# Reshaping a nanobody against an NTF2 family protein

The target is a nuclear transport factor 2 (NTF2) family protein from Actinomycetes, and the sequence used here may be just one domain of it. The binder is a nanobody of 124 residues.

Target sequence: MLEHVPDLTFELVSLRVGEDFWVVQWKVTGTSASGAGVNVDLADFVLVENGAVKEKHSYVDGVAMQAALAPAEGAS

Starting nanobody: QVQLVESGGGLVQAGGSLRLSCAASGRLSSNTLMGWFRQAPGKEREFVAAILLINGRTYYADSVKGRFTISRDNAKNTVYLQMNSLKPEDTAVYYCAALDLLLYSLGRENADYWGQGTQVTVSS

Predicted structure:
Amino acid sequence: MLEHVPDLTFELVSLRVGEDFWVVQWKVTGTSASGAGVNVDLADFVLVENGAVKEKHSYVDGVAMQAALAPAEGAS
Amino acid sequence: QVQLVESGGGLVQAGGSLRLSCAASGRLSSNTLMGWFRQAPGKEREFVAAILLINGRTYYADSVKGRFTISRDNAKNTVYLQMNSLKPEDTAVYYCAALDLLLYSLGRENADYWGQGTQVTVSS
């Protein structure tokens, strides 16, 4: 999903590291293809086994994402 | 391409200390988590310690907290693992790793690099 919005910036907000996982929180900002501003939170949970990623689960603020992808309404 | 070269392993008595170094050749992004994993014979590779390059925050496995310290040389592409109060159960091959958290989140290639490992042996 986010890979299809080319003008995005990811800011690392936090990182938690466990024995075989990490959780990273990104703040994603930029401009959507429609010209609307993007300002959403994203979290990835990554499970690692023997030095390789086994599972990756991404969580995004769906309400903020829907608002960011909506057509522009005369913002100034 | 990034290459990681470990050094500083060896044989040490229980209770002793060693300092591992990992030098990176090539450019690492600021979103890189750089650190150490270890693998003892017959066991899975396990996390030991890491430092996040953008802000210097450190992370440790519970088994090494208070005994190991990871640090970075700001002038160099090098991280260090100071290992104090070593125990026989710390015996393992220690691997340096550099993990680009952003590339992992984006599902992109070349998100991680690994060294060839350095042996640490702690005699009782």

The site lies mostly on beta strands. It includes aromatic residues (Phe10, Trp22, Trp26), aliphatic ones (Leu12, Leu15, Val17, Val53) and the charged Asp44 and Lys56, with Glu19, Asn50 and Gly51 in loops. Numbering runs sequentially along each chain and follows no antibody scheme.

All the structures and binding effects here are computed, and none has been measured. Each mutant is built from the parent sequence, meaning the best design so far, and compared with it. Changes are always in the nanobody, and the residues they touch belong to the target.

## p.Tyr104Gly and p.Leu106Pro

Both positions lie in CDR3, the third binding loop, where Tyr104 rests on the target's Trp22 and Val53, and Leu106 on Phe10. Predicted binding is much weaker with glycine and proline.

The mutant has no reliable bound pose. Glycine removes a side chain and proline constrains the backbone, so either could unsettle the loop.

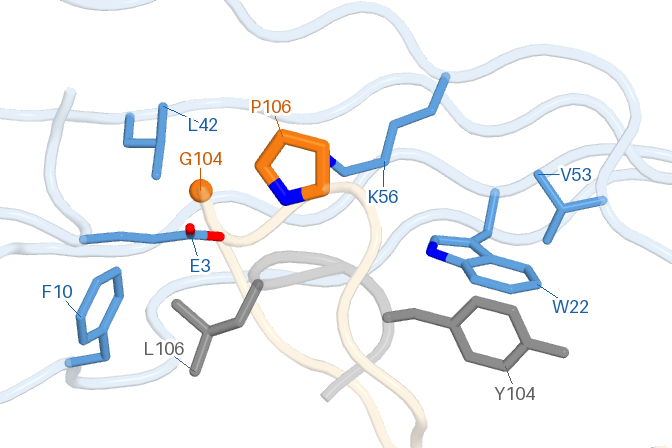
p.Tyr104Gly and p.Leu106Pro overlaid on the parent's pose near Phe10, Trp22 and Val53, with old side chains gray, new ones orange and target residues blue. Dashes in these pictures mark polar contacts in a single prediction; the discussion ignores those that don't recur across predictions.

## p.Leu101Tyr and p.Tyr104Val

Leu101, also in CDR3, nestles among the target's Leu15, Trp22 and Trp26, while Tyr104 covers Trp22 and Val53. Replacing them with tyrosine and valine is expected to hurt badly.

Again, no convincing complex emerges. Tyrosine may be too bulky for the space at 101, though the shorter side chain at 104 could also contribute.

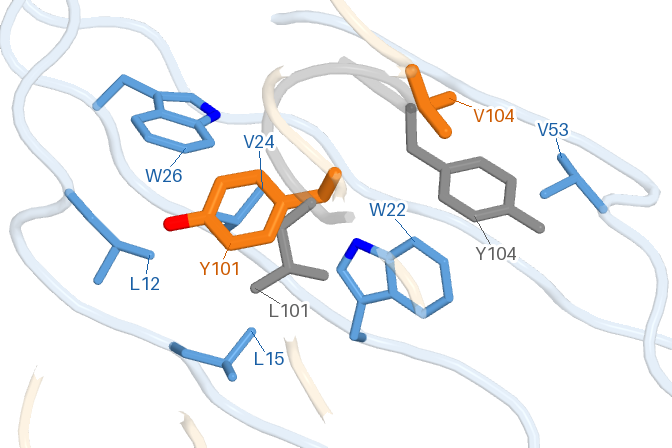
p.Leu101Tyr and p.Tyr104Val overlaid on the parent's pose, with the target's Leu15, Trp22, Trp26 and Val53.

## p.Leu102Tyr and p.Tyr104Phe

Leu102 in CDR3 lies against the target's Phe10 and Trp26, and Tyr104 against Trp22 and Val53. This mutant's predicted binding is weaker.

Its pose is uncertain. Position 104 loses only a hydroxyl, whereas 102 gains bulk and a polar group beside two aromatic rings, which makes 102 a plausible but unproven cause.

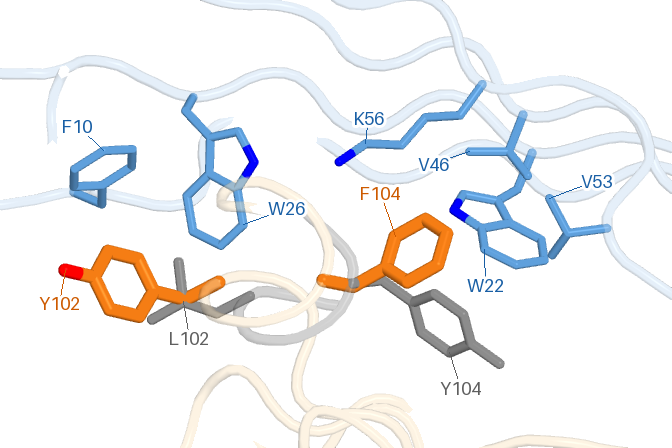
p.Leu102Tyr and p.Tyr104Phe near the target's Phe10, Trp22, Trp26 and Val53.

## p.Leu33Lys and p.Ser105His

Leu33 in CDR1 touches the target's Leu15. Ser105 in CDR3 sits against Trp26, hydrogen bonds to Trp26 and Asp44, and makes a backbone hydrogen bond to Lys56. Predicted binding is stronger, and both changes enter the parent sequence.

His105 gives up Trp26 but keeps the bonds to Asp44 and Lys56, and now packs against Phe10, Leu42 and Asp44. Its ring probably suits this mixed patch because it can both fill space and hydrogen bond. Lys33 reaches Trp22 as well as Leu15, so it may share the credit.

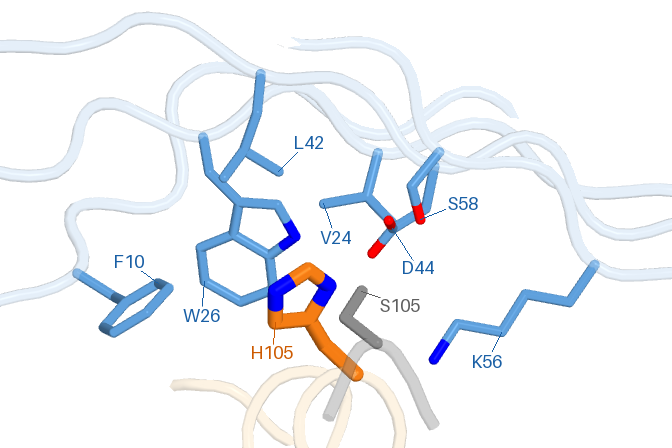
p.Ser105His among the target's Phe10, Leu42, Asp44 and Lys56.

## p.Asn31Lys and p.Asp112Glu

Asn31 in CDR1 leans on the target's Trp26, while Asp112 in CDR3 has no lasting contact. Together these changes are expected to help, and both are carried forward.

Lys31 spans Leu12 and Trp26, perhaps using its long hydrocarbon stem to cover the greasy surface. Glu112 makes no stable contact, though an indirect effect is possible. The nanobody's Leu106 now only grazes Phe10.

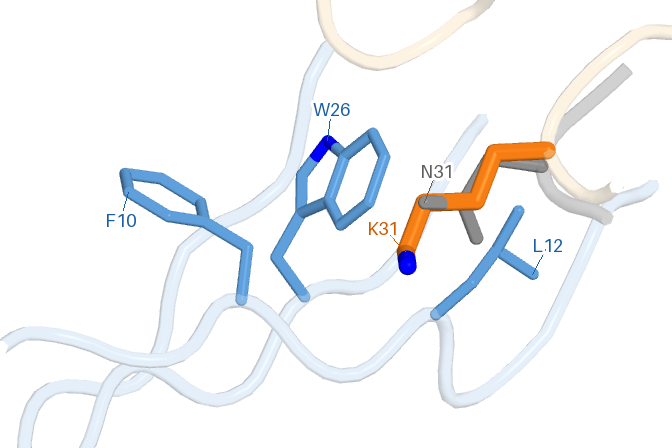
p.Asn31Lys beside the target's Phe10, Leu12 and Trp26.

## p.Leu99Tyr and p.Leu106Met

Leu99 in CDR3 contacts the target's Trp22, and Leu106 brushes Phe10. With tyrosine and methionine in their places, predicted binding is weaker.

Tyr99 keeps Trp22 and adds a hydrogen bond to the backbone of Gly51, while Met106 finds no steady partner. Elsewhere, the nanobody's Tyr104 loses its hold on Lys56, and its Glu44 leaves Asn50. These losses may outweigh the new bond.

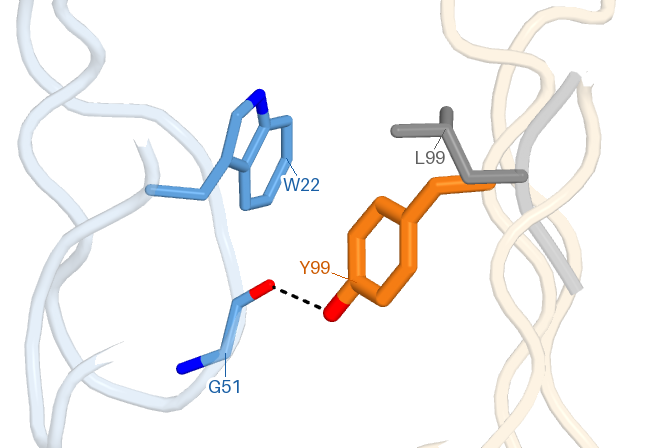
p.Leu99Tyr with the target's Trp22 and Gly51.

## p.Lys31Gly and p.Tyr59Trp

Lys31 covers the target's Leu12 and Trp26. Tyr59 in CDR2 lies along Leu15, Arg16 and Val17 and hydrogen bonds to the Leu15 backbone. The pair of changes is expected to hurt greatly.

The mutant cannot be placed with confidence. Glycine strips away the packing at 31, and tryptophan lacks the hydroxyl that probably ties position 59 to the strand.

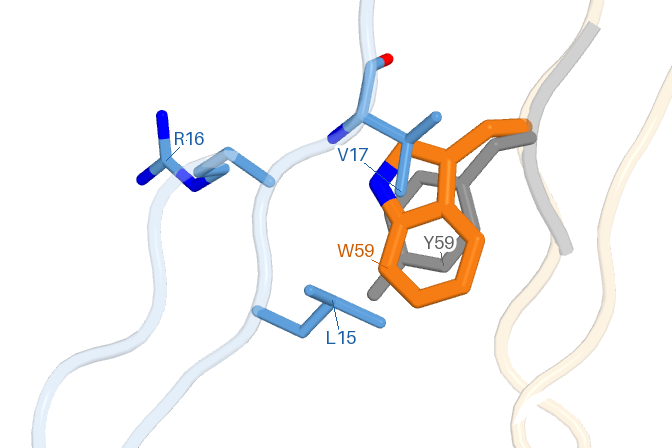
p.Tyr59Trp overlaid on the parent's pose beside the target's Leu15, Arg16 and Val17.

## p.Tyr59Trp, p.Leu102Tyr and p.His105Tyr

Here larger rings replace Tyr59 on the target's Leu15 strand, Leu102 on Phe10 and Trp26, and His105 by Phe10, Asp44 and Lys56. Predicted binding is far weaker.

No dependable pose remains. Crowding is a reasonable guess, but it cannot be assigned to any one position.

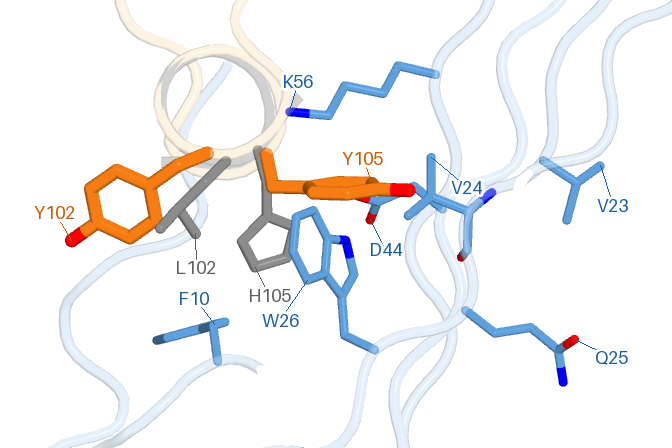
p.His105Tyr and p.Leu102Tyr overlaid on the parent's pose near the target's Phe10, Trp26, Asp44 and Lys56.

## p.Ile54Leu, p.Leu99Tyr and p.Tyr104Ile

Ile54 in CDR2 has no stable contact. Leu99 touches the target's Trp22, and Tyr104 touches Trp22, Val53 and Lys56, with a backbone hydrogen bond to the last. This combination gives stronger predicted binding and becomes the parent sequence.

Tyr99 bonds to the Gly51 backbone as before, but now packs on Val53 as well as Trp22. Ile104 keeps only Trp22, and Leu54 just brushes Leu12. A smaller residue at 104 may leave room for a ring at 99, which would explain why tyrosine fares differently here.

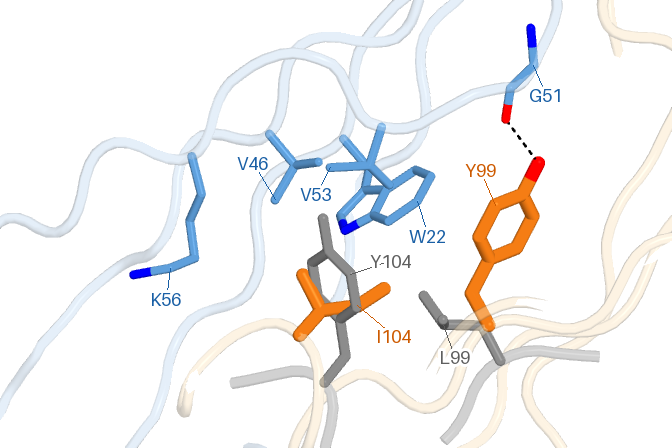
p.Tyr104Ile and p.Leu99Tyr around the target's Trp22, Gly51, Val53 and Lys56.

## p.Tyr99Leu and p.His105Ser

Two starting residues return, replacing Tyr99 on the target's Trp22, Val53 and Gly51, and His105 on Phe10, Leu42, Asp44 and Lys56. Predicted binding becomes much weaker.

Leu99 holds only Trp22. Ser105 hydrogen bonds to Trp26, Asp44 and Lys56 but loses the histidine's packing, which suggests that hydrogen bonds alone do not replace a filled space.

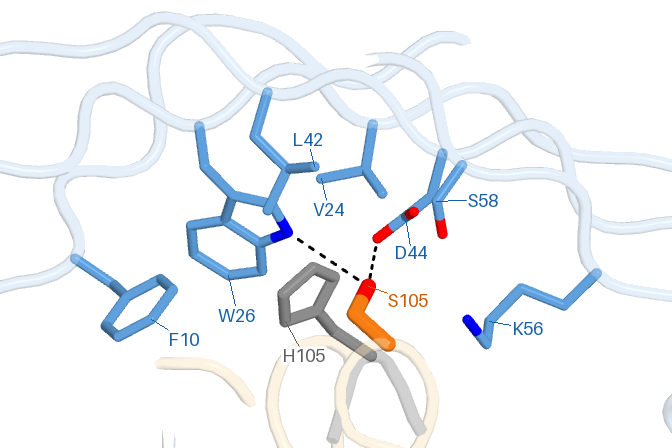
p.His105Ser with the target's Phe10, Trp26, Leu42, Asp44 and Lys56.

## p.Leu52Arg, p.Tyr59His and p.Leu106Phe

Leu52 in CDR2 sits on the target's Leu12 and Leu15. Tyr59 bonds to the Leu15 backbone and packs on Leu15 and Val17, and Leu106 grazes Phe10. The mutant is expected to bind far more weakly.

It has no trustworthy pose. Arginine brings a charge between two leucines, and histidine may be too short to reach the backbone as tyrosine does.

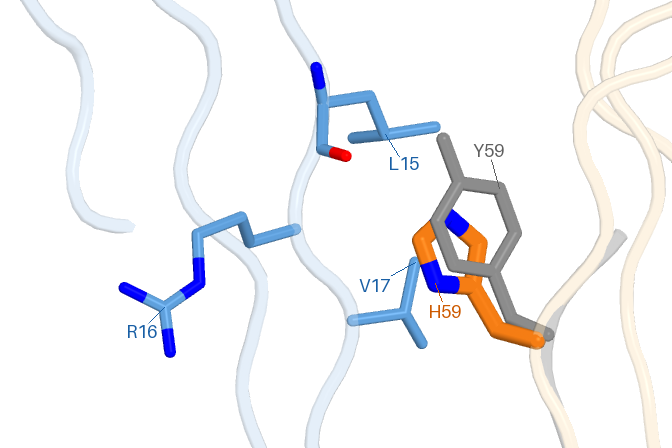
p.Tyr59His overlaid on the parent's pose along the target's Leu15, Arg16 and Val17.

## p.Tyr99Trp, p.Ile104Leu and p.Leu106Met

Tyr99 contacts the target's Trp22, Val53 and Gly51, Ile104 contacts Trp22, and Leu106 skims Phe10. Predicted binding is essentially unchanged, so the parent sequence stays.

Trp99 retains only Trp22, Leu104 adds Val46, and Met106 still skims Phe10. Gains and losses may cancel, and the Gly51 bond seems dispensable in this setting.

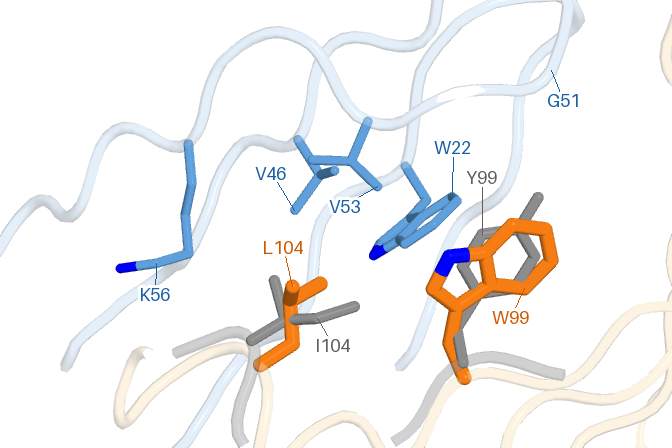
p.Tyr99Trp and p.Ile104Leu near the target's Trp22, Val46, Gly51 and Val53.

## p.Lys33Leu, p.His105Ser and p.Glu112Asp

These positions all revert to their starting residues. Lys33 touches the target's Leu15 and Trp22, His105 occupies the patch around Asp44, and Glu112 lightly meets Gly51, Ala52 and Val53. The reversions are expected to hurt considerably.

Leu33 keeps both contacts and Asp112 has no steady ones. Ser105 returns to Trp26 and lacks the packing on Phe10, Leu42 and Asp44. Both mutants that restore serine do poorly, which points to His105 without isolating it.

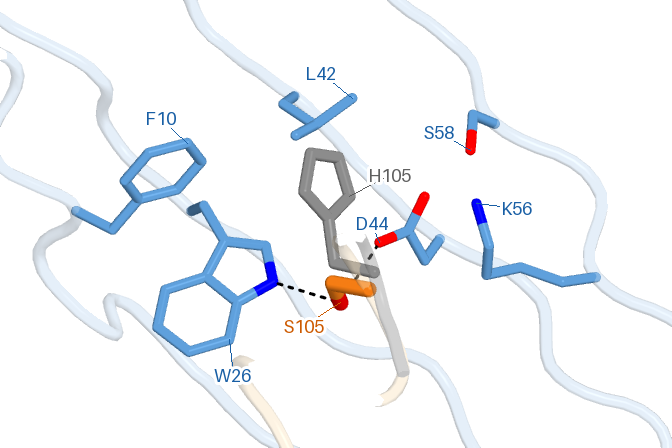
p.His105Ser beside the target's Phe10, Trp26, Leu42 and Asp44.

## p.Leu54Phe and p.Leu102Trp

Leu54 only brushes the target's Leu12, while Leu102 rests on Phe10 and Trp26. With aromatic rings at both positions, predicted binding is much weaker.

The new residues keep the same partners, so the contacts do not explain the drop. Tryptophan may simply fit less comfortably than leucine at 102.

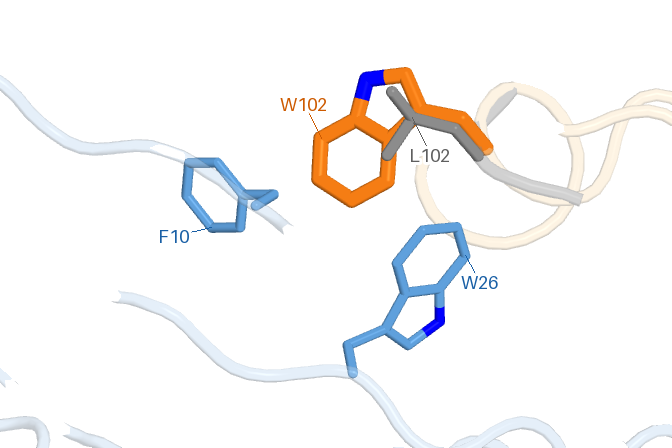
p.Leu102Trp against the target's Phe10 and Trp26.

## p.Lys33Arg, p.Leu52Asp and p.Leu106Phe

Lys33 lies on the target's Leu15 and Trp22, Leu52 lies on Leu12 and Leu15, and Leu106 grazes Phe10. A large loss of binding is predicted.

Arg33 keeps its partners and Phe106 packs on Phe10, but Asp52 loses Leu12. A carboxylate on a hydrophobic patch is the likeliest problem. The nanobody's framework also loses a backbone hydrogen bond from Arg45 to the target's Asn50.

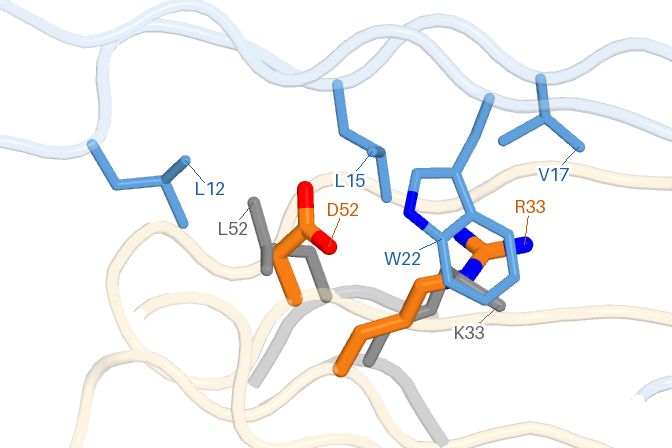
p.Lys33Arg and p.Leu52Asp with the target's Leu12, Leu15, Val17 and Trp22.

## p.Tyr59Leu and p.Ile104Phe

Tyr59 packs on the target's Leu15 and Val17 and bonds to the Leu15 backbone, while Ile104 touches Trp22. These changes are expected to hurt a great deal.

Phe104 adds Val46, Val53 and Lys56, but the nanobody's Tyr99 loses Val53, as though the rings compete. Leu59 keeps only Val17. Losing that position's backbone bond may cost more than the extra packing at 104 returns.

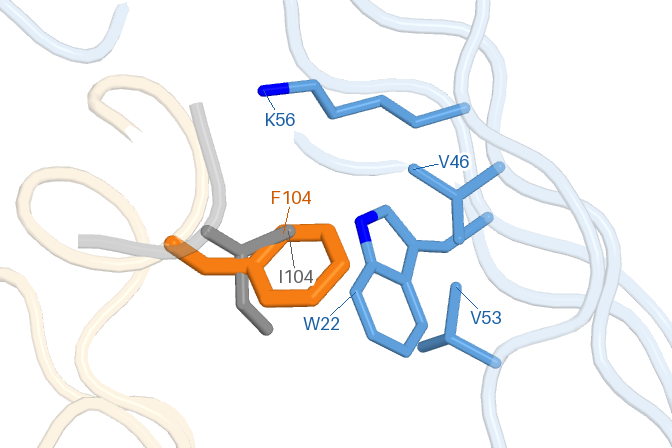
p.Ile104Phe among the target's Trp22, Val46, Val53 and Lys56.

## p.Ile104Asp and p.His105Val

Ile104 rests on the target's Trp22, and His105 packs on Phe10, Leu42 and Asp44, with hydrogen bonds to Asp44 and Lys56. Predicted binding is far weaker with aspartate and valine.

No credible pose is found. Aspartate puts a charge against a hydrophobic surface, and the valine side chain cannot hydrogen bond to Asp44.

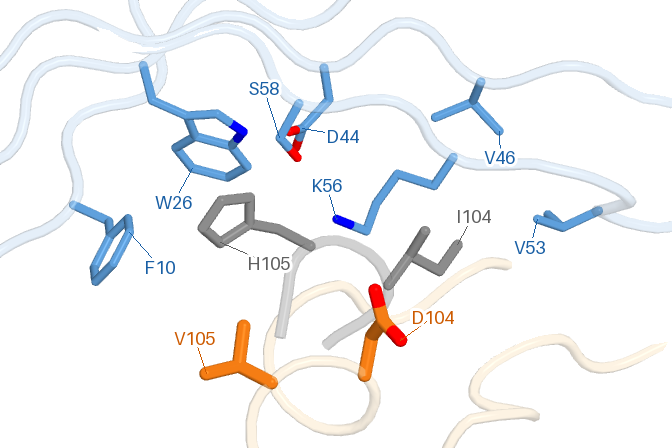
p.His105Val and p.Ile104Asp overlaid on the parent's pose near the target's Phe10, Asp44, Val53 and Lys56.

## What this target wants

The best design carries p.Asn31Lys, p.Leu33Lys, p.Ile54Leu, p.Leu99Tyr, p.Tyr104Ile, p.Ser105His and p.Asp112Glu. Its interface is modelled with confidence, and its predicted binding is much stronger than the starting nanobody's.

Final nanobody: QVQLVESGGGLVQAGGSLRLSCAASGRLSSKTKMGWFRQAPGKEREFVAAILLLNGRTYYADSVKGRFTISRDNAKNTVYLQMNSLKPEDTAVYYCAAYDLLLIHLGRENAEYWGQGTQVTVSS

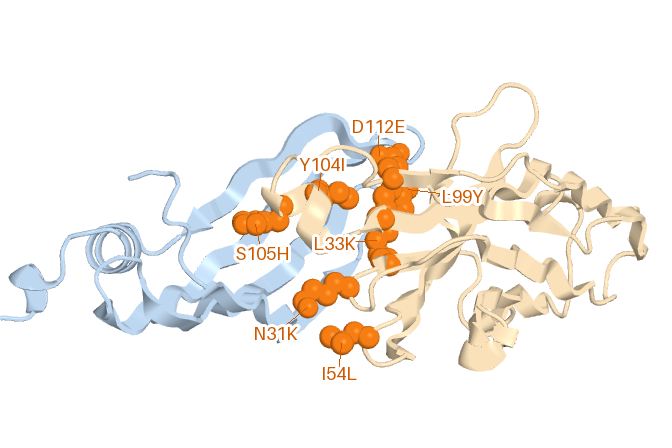
The whole final complex, with the target pale blue, the nanobody pale orange and the side chains that differ from the start as orange spheres.

Because the changes came in groups, the preference at each position is an inference. The predictions favor a CDR3 that covers the target's aromatic residues with moderately sized side chains: leucine at 101 and 102, and isoleucine or leucine at 104 paired with an aromatic ring at 99. At 105 they favor histidine, which combines packing on Phe10 and Leu42 with a hydrogen bond to Asp44.

In CDR2, they favor Leu52 on the target's Leu12 and Leu15, and Tyr59 bonded to the Leu15 backbone. Lysines at 31 and 33 appear to suit the patch around Leu12, Leu15, Trp22 and Trp26, while positions 54, 106 and 112 make little direct contact.

The predictions argue against a charge at 52 or 104, bulky rings at 101 or 102, and replacing Tyr59 or His105, even in a mutant that gains contacts elsewhere.